# A minibinder on the hydrophobic face of an FkbM domain protein

The surface this binder covers is a largely hydrophobic patch of helices, strands and loops, with charged side chains at one edge. It belongs to a methyltransferase FkbM domain-containing protein from Methanomicrobia.

Target sequence: MRLFSWVSLQSPIQHKIGLGLKKIIPKNLALPIIEGPCKGKKWIVNSSNLAYFLGCFELDTMNLLKKNLNPSDTFYDIGANVGIYSLLGSQLVGNEGAVVAFEPVPQNVEYLKKHLLLNNSKNVSIINFAVSDQTGQSSFFEHPDNTMGSLSENGQIKVNTITLDEVILRGLAPVPNCIKIDVEGAEYLVLKGASSLISTYHPSLIISLHSDNARDTCKIFLEINGYQFYPIDDKNITETNELFASFGGN

Starting binder, 68 residues: SKPIELEALLPIFQAVFGFLGYPELKTATLEQVADPDWAERVAKKMKPDDRRLFLHFIETFDDIRNAN

A model of the two together, with the target as the first chain:
Amino acid sequence: MRLFSWVSLQSPIQHKIGLGLKKIIPKNLALPIIEGPCKGKKWIVNSSNLAYFLGCFELDTMNLLKKNLNPSDTFYDIGANVGIYSLLGSQLVGNEGAVVAFEPVPQNVEYLKKHLLLNNSKNVSIINFAVSDQTGQSSFFEHPDNTMGSLSENGQIKVNTITLDEVILRGLAPVPNCIKIDVEGAEYLVLKGASSLISTYHPSLIISLHSDNARDTCKIFLEINGYQFYPIDDKNITETNELFASFGGN
Amino acid sequence: SKPIELEALLPIFQAVFGFLGYPELKTATLEQVADPDWAERVAKKMKPDDRRLFLHFIETFDDIRNAN
């Protein structure tokens, strides 16, 4: 079933159900995730969209991560939000691997930390920065669905930004084997700020695409850098919202 | 701890299956979800994807109930 995996807060009925449940359930109560690759992990139900608790969110992407992330790998979770992919990555890379979670919104980071603690995850580092093409500060738009916040000139809050090239240059985290990018319109900015990292180390990339412009610019970047890329969803390459990219090597 | 988790899970279960088109489940009780014969009878009438989700909910109720 994928009913909740494709449903956002745009459905009036699901939005009303989610709001009603938040009033009934104690705000910090954690329950085991119901199904999917994260089944059984302890999750604060009110921390985000109900689909995360149900476990039916982004199953194709989660299954791809399971196939491509190996023990001892370093995984970067860009736009980690409240930590569903950081929890999954933490399990997949094991005690000898590492996850580095990047999330600019303080309340999301608080939930991320709680989720890590609830599940005894000890190999995740958190960088409370938005990843972009510049190191500095920027405006960030908080969305009522906390999975959809984005960098914006008209944002309600200021957040710190960093490039992935700066992360590597300053030794803030190990070099990644795999990078997941889910940043609501800033996908190309992440790639641009990681030009040296990508050209030097060739990490595999999982990219969630949120516009035709992001799709076009990211594809050009990948081609120029020698990457092969494929849709993760069941759409063709011109329509896909999620890409897997790996370096062709030759 | 257990009573609070079960009491919180039940309205989620009721709301989800009410939304999916199973209005009889809007009033399901903790006693009913603990009954494997009831669960089997309900599951048989469900669409395959809804049945999978339903059985995962039943398993989760059981896991919480049986945890120490």

The binder's helix 1 lies along target L21, I25, L29, L31, F53 and L54, while helix 5 crosses target P32, I34, E35 and K39. None of these binders has been made or tested, and all structures and binding effects are predictions. Each candidate carries one replacement and is compared with the parent sequence, the best design up to that point.

## The hydrophobic contacts of both helices

F57W, in binder helix 5, ranks far worse than the parent sequence. The phenylalanine rests against target I34 and L54, whereas the tryptophan candidate has no reliable placement on the target. The larger double ring probably does not fit the space between these aliphatic side chains.

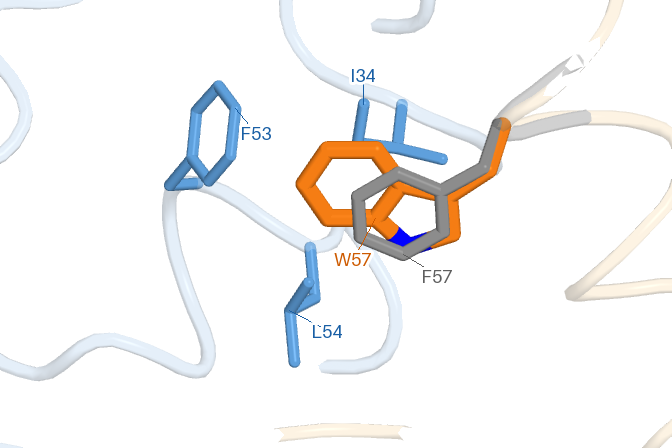
F57W laid onto the parent's pose near target I34, F53 and L54, with the old side chain gray, the new one orange and target residues blue. The close-ups each come from a single predicted structure, whose polar contacts are dashed; only those that persist from model to model count as bonds in the text.

I12V, in helix 1, comes out behind in the prediction. Isoleucine touches target I25 and F53, and with valine the complex cannot be modelled with confidence. Valine keeps the branching but is one carbon shorter, so it may leave this greasy recess underfilled.

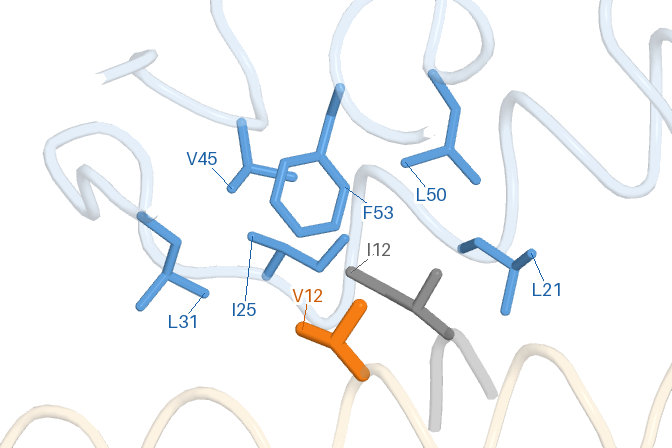
I12V among target L21, I25, L31 and F53.

One helical turn earlier, A8M ranks worse. Alanine only grazes target I25 and L29, and the methionine candidate finds no dependable binding position. A small side chain may be what lets the helix lie close to this loop.

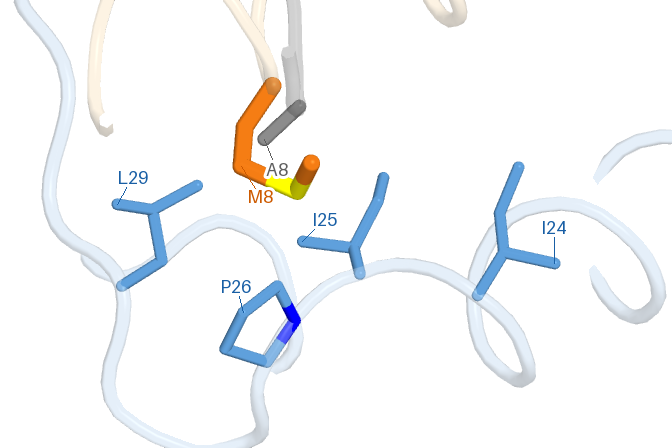
A8M beside target I24, I25, P26 and L29.

F19Y, farther along helix 1, falls far behind in the prediction. Phenylalanine lies against target Q14, while tyrosine leaves the binder's placement uncertain. The added hydroxyl may make the rigid ring too long for the site, though no contacts are available to confirm this.

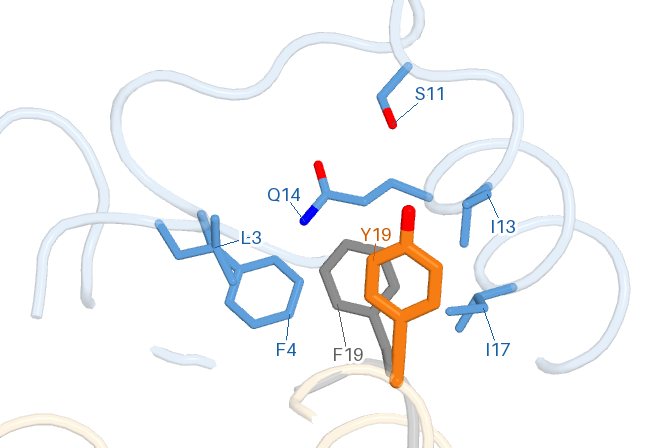
F19Y laid onto the parent's pose near target I13, Q14 and I17.

F19P also ranks far worse. The ring that meets target Q14 is gone, and no trustworthy complex emerges. Proline cannot donate a backbone hydrogen bond, so it probably distorts this part of the helix.

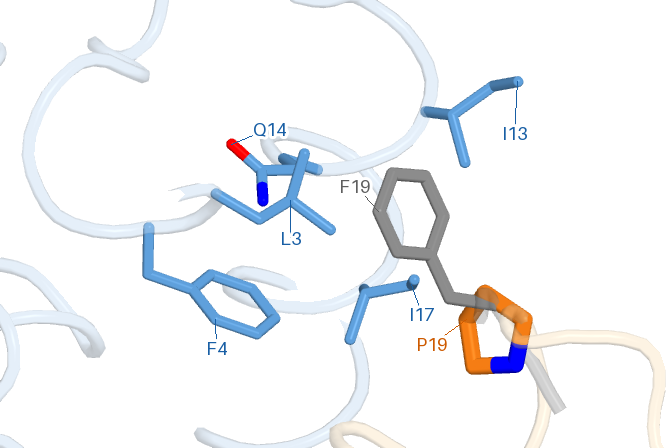
F19P laid onto the parent's pose near target I13, Q14 and I17.

## Helix 5 at the charged edge

H56N comes out ahead in the prediction and becomes the parent sequence. Histidine contacts target I34, E35 and K39 but forms a hydrogen bond only with E35. Asparagine stays against I34 and E35 and bonds to both E35 and K39, although binder F19 loses its contact with target Q14. An amide offers a donor and an acceptor together, which plausibly suits neighboring acidic and basic residues.

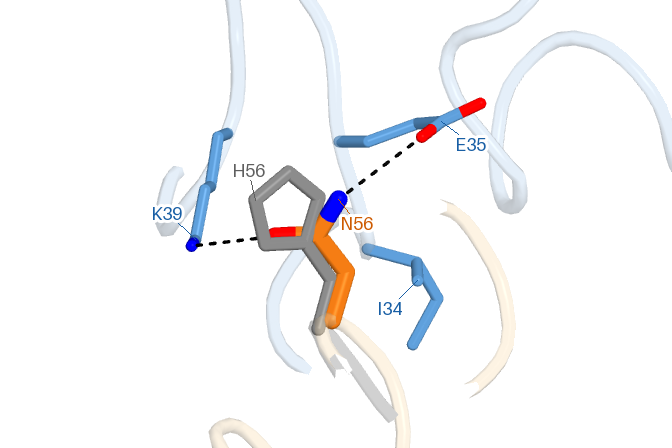
H56N with target I34, E35 and K39.

With N56Q, the candidate ranks far worse. Glutamine touches target I34, E35 and K39 and keeps the hydrogen bond to K39, but loses the one to E35. The functional group is the same, so the extra methylene likely carries it out of position for bridging the pair.

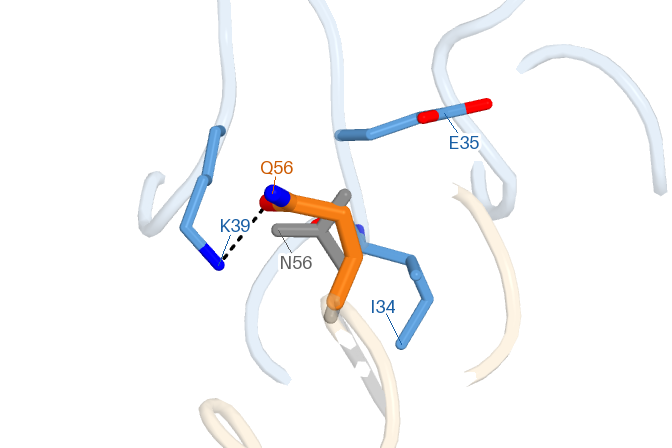
N56Q with target I34, E35 and K39.

## Helix 1 and the margins of the interface

E7Q, early in helix 1, ranks better and is carried forward. Neither glutamate nor glutamine has a lasting contact with the target, so the interface does not explain the gain. Removing a negative charge might act within the binder itself.

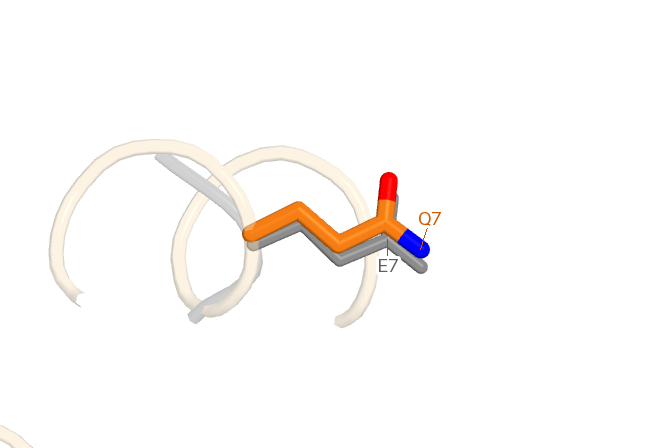
E7Q, with no target residue close enough to be drawn.

F19L leaves the ranking about where it is, and the parent sequence keeps phenylalanine. In this parent the ring reaches target I13, Q14 and I17, and leucine retains the latter two. Neither an aromatic ring nor the I13 contact appears essential.

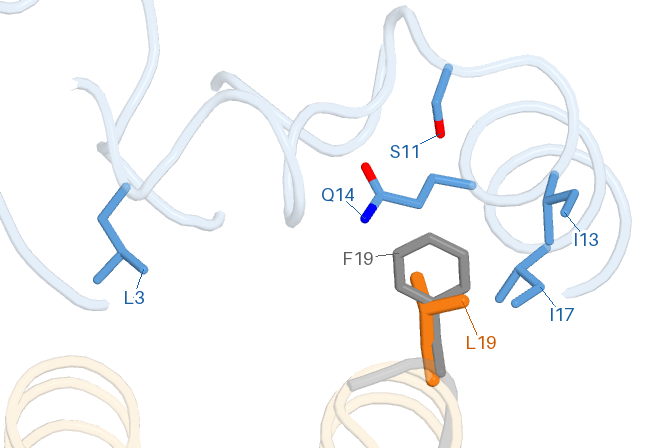
F19L near target I13, Q14 and I17.

P3E, near the start of helix 1, comes out ahead in the prediction and joins H56N and E7Q in the parent sequence. The position makes no consistent target contact before or after, which leaves the cause open. Glutamate often stabilizes a helix's first turn by interacting with its dipole, and that may apply here.

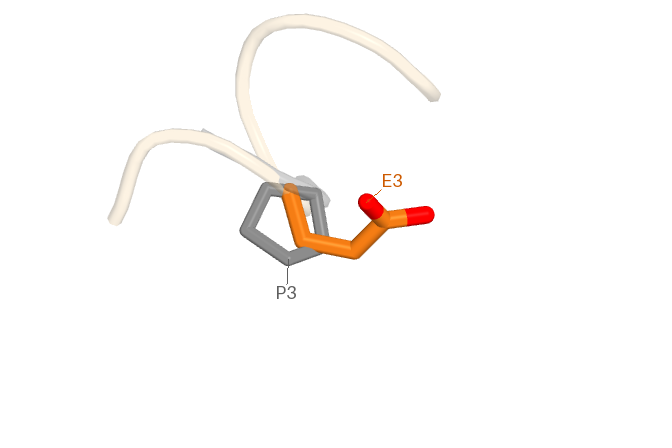
P3E, with no target residue close enough to be drawn.

At the next position, I4M ranks about level with the parent sequence and is not adopted. Isoleucine and methionine both lean on target L29, suggesting that either medium-sized hydrophobic side chain can cover this loop residue.

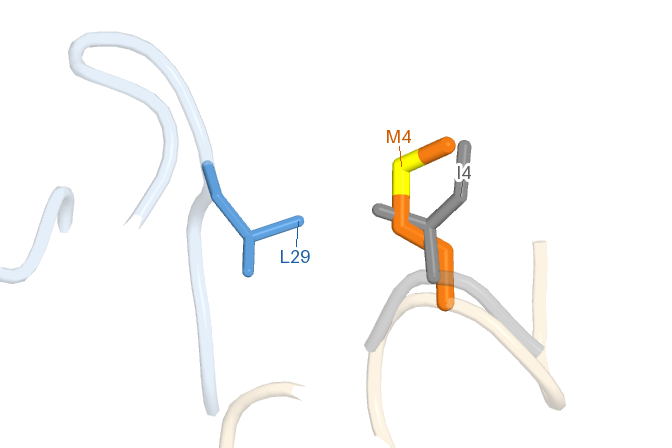
I4M next to target L29.

D49G, in helix 5, ranks worse. Aspartate just brushes target L3, and glycine has no persistent contact. So faint a contact is an unconvincing explanation by itself, and glycine's flexibility may also loosen the helix.

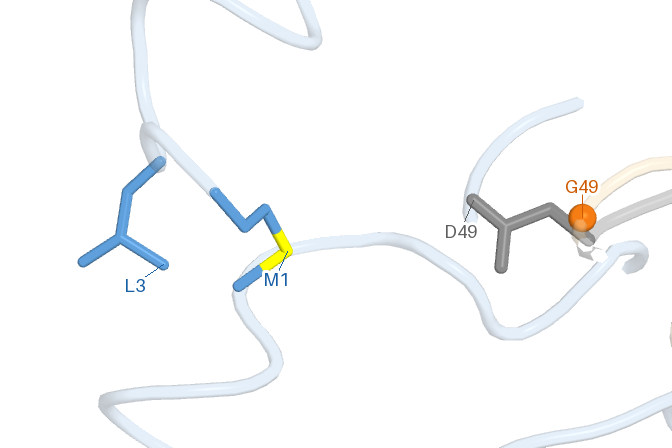
D49G near target M1 and L3.

I4W comes out far behind in the prediction. Where isoleucine sits against target L29, tryptophan hardly reaches it. Binder A8 now contacts L29, and binder V16 loses target L54. Changes this far apart suggest that the bulky ring shifts how helix 1 lies, which the slimmer methionine apparently avoids.

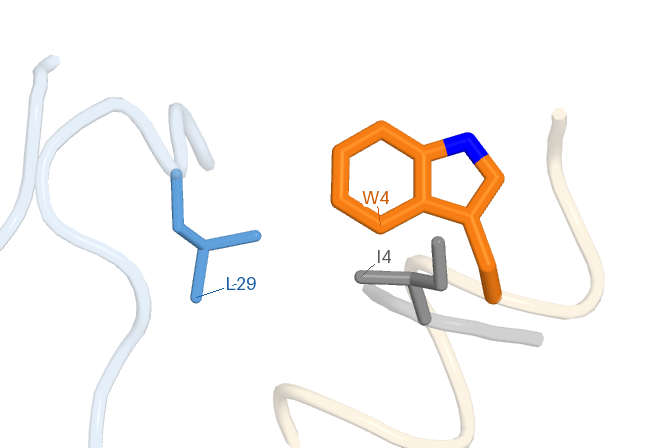
I4W next to target L29.

For V16I, in helix 1, the prediction is essentially unchanged, so valine stays. Both side chains meet target L54. There seems to be room for another carbon, but it finds no new partner.

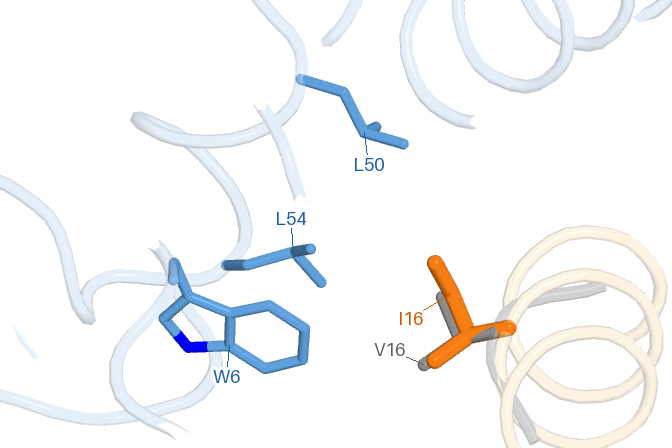
V16I near target W6, L50 and L54.

F19K ranks about the same as the parent sequence and is not kept. Phenylalanine here touches target I13 and I17, while lysine holds on to I17 alone. Its hydrocarbon stem can presumably cover the isoleucine while the charged tip turns toward solvent. This makes polarity alone an unlikely reason for the tyrosine result.

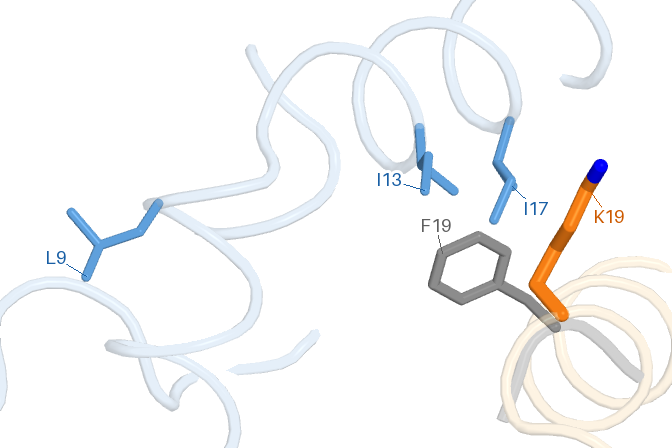
F19K near target I13 and I17.

## Helix 5 beside target I34

T60Y ranks far worse. Threonine nestles against target P32 and I34, whereas the tyrosine candidate cannot be placed reliably. The helix probably passes too close to the target here to accommodate an aromatic ring.

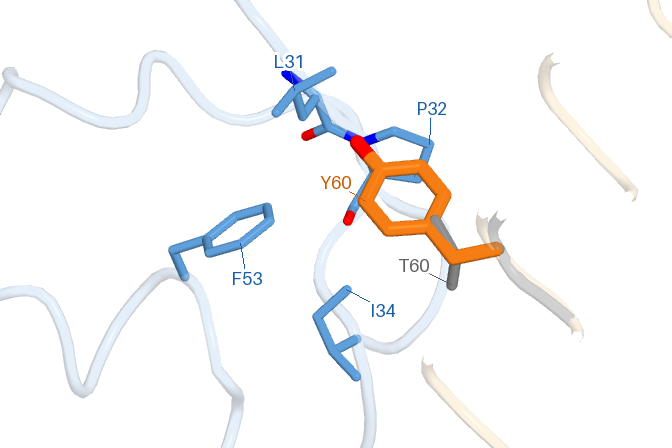
T60Y laid onto the parent's pose near target L31, P32, I34 and F53.

N56H, which restores the starting residue, falls far behind in the prediction. Histidine keeps the contact and hydrogen bond with target E35 but gives up asparagine's contact with I34 and bond to K39. A new hydrogen bond from binder D49 to the backbone of target L3 evidently does not compensate. Of the three residues tried at position 56, only asparagine bonds to both charged partners, the likeliest reason for its advantage.

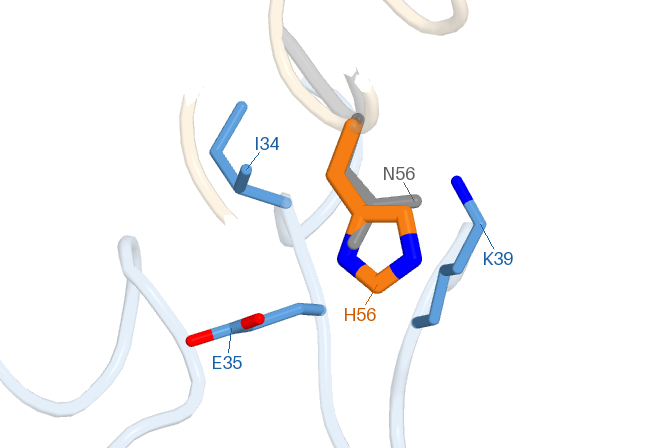
N56H with target I34, E35 and K39.

## The complex as a whole

The best design carries P3E/E7Q/H56N. It ranks far better than the starting binder, and its interface is predicted with confidence.

Final binder: SKEIELQALLPIFQAVFGFLGYPELKTATLEQVADPDWAERVAKKMKPDDRRLFLNFIETFDDIRNAN

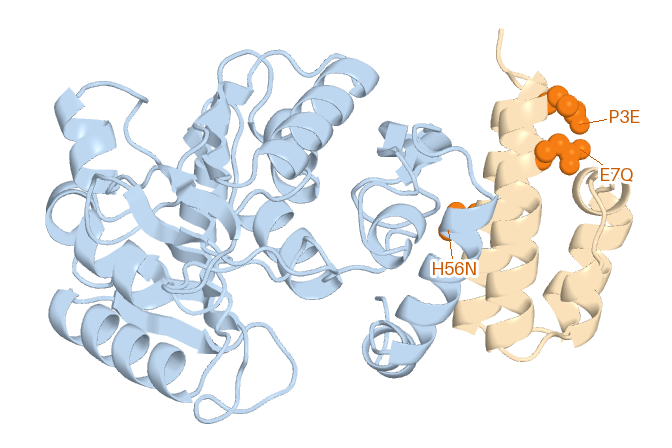
The final complex, with the target pale blue, the binder pale orange and the side chains of P3E/E7Q/H56N as orange spheres.

## What the target wants from a binder

The predictions favor a hydrophobic stripe of closely fitted side chains. On binder helix 1, L9 and I12 cover target F53, with L9 also reaching L31 and I12 reaching L21 and I25. Isoleucine is preferred to valine at binder position 12, and alanine to methionine at 8. Position 4 accepts isoleucine or methionine against target L29, position 16 accepts valine or isoleucine against L54, and position 19 tolerates phenylalanine, leucine or lysine beside I17.

On helix 5, the predictions favor phenylalanine at 57 against target I34 and L54, compact threonine at 60 against P32 and I34, and asparagine at 56 to bridge E35 and K39. Binder R52 and E59 form modelled salt bridges to target E35 and K39 respectively, though neither is varied here, and R52 also lies near the like charge of target R2. Away from the interface, binder E3 and Q7 are favored for reasons the contacts do not reveal.

The replacements to avoid, by these predictions, include larger aromatics at binder positions 4, 19, 57 and 60, proline at 19, glycine at 49, and glutamine or histidine at 56. None of the added bulk tried on this surface improves predicted binding, while a short polar side chain that reaches both E35 and K39 does.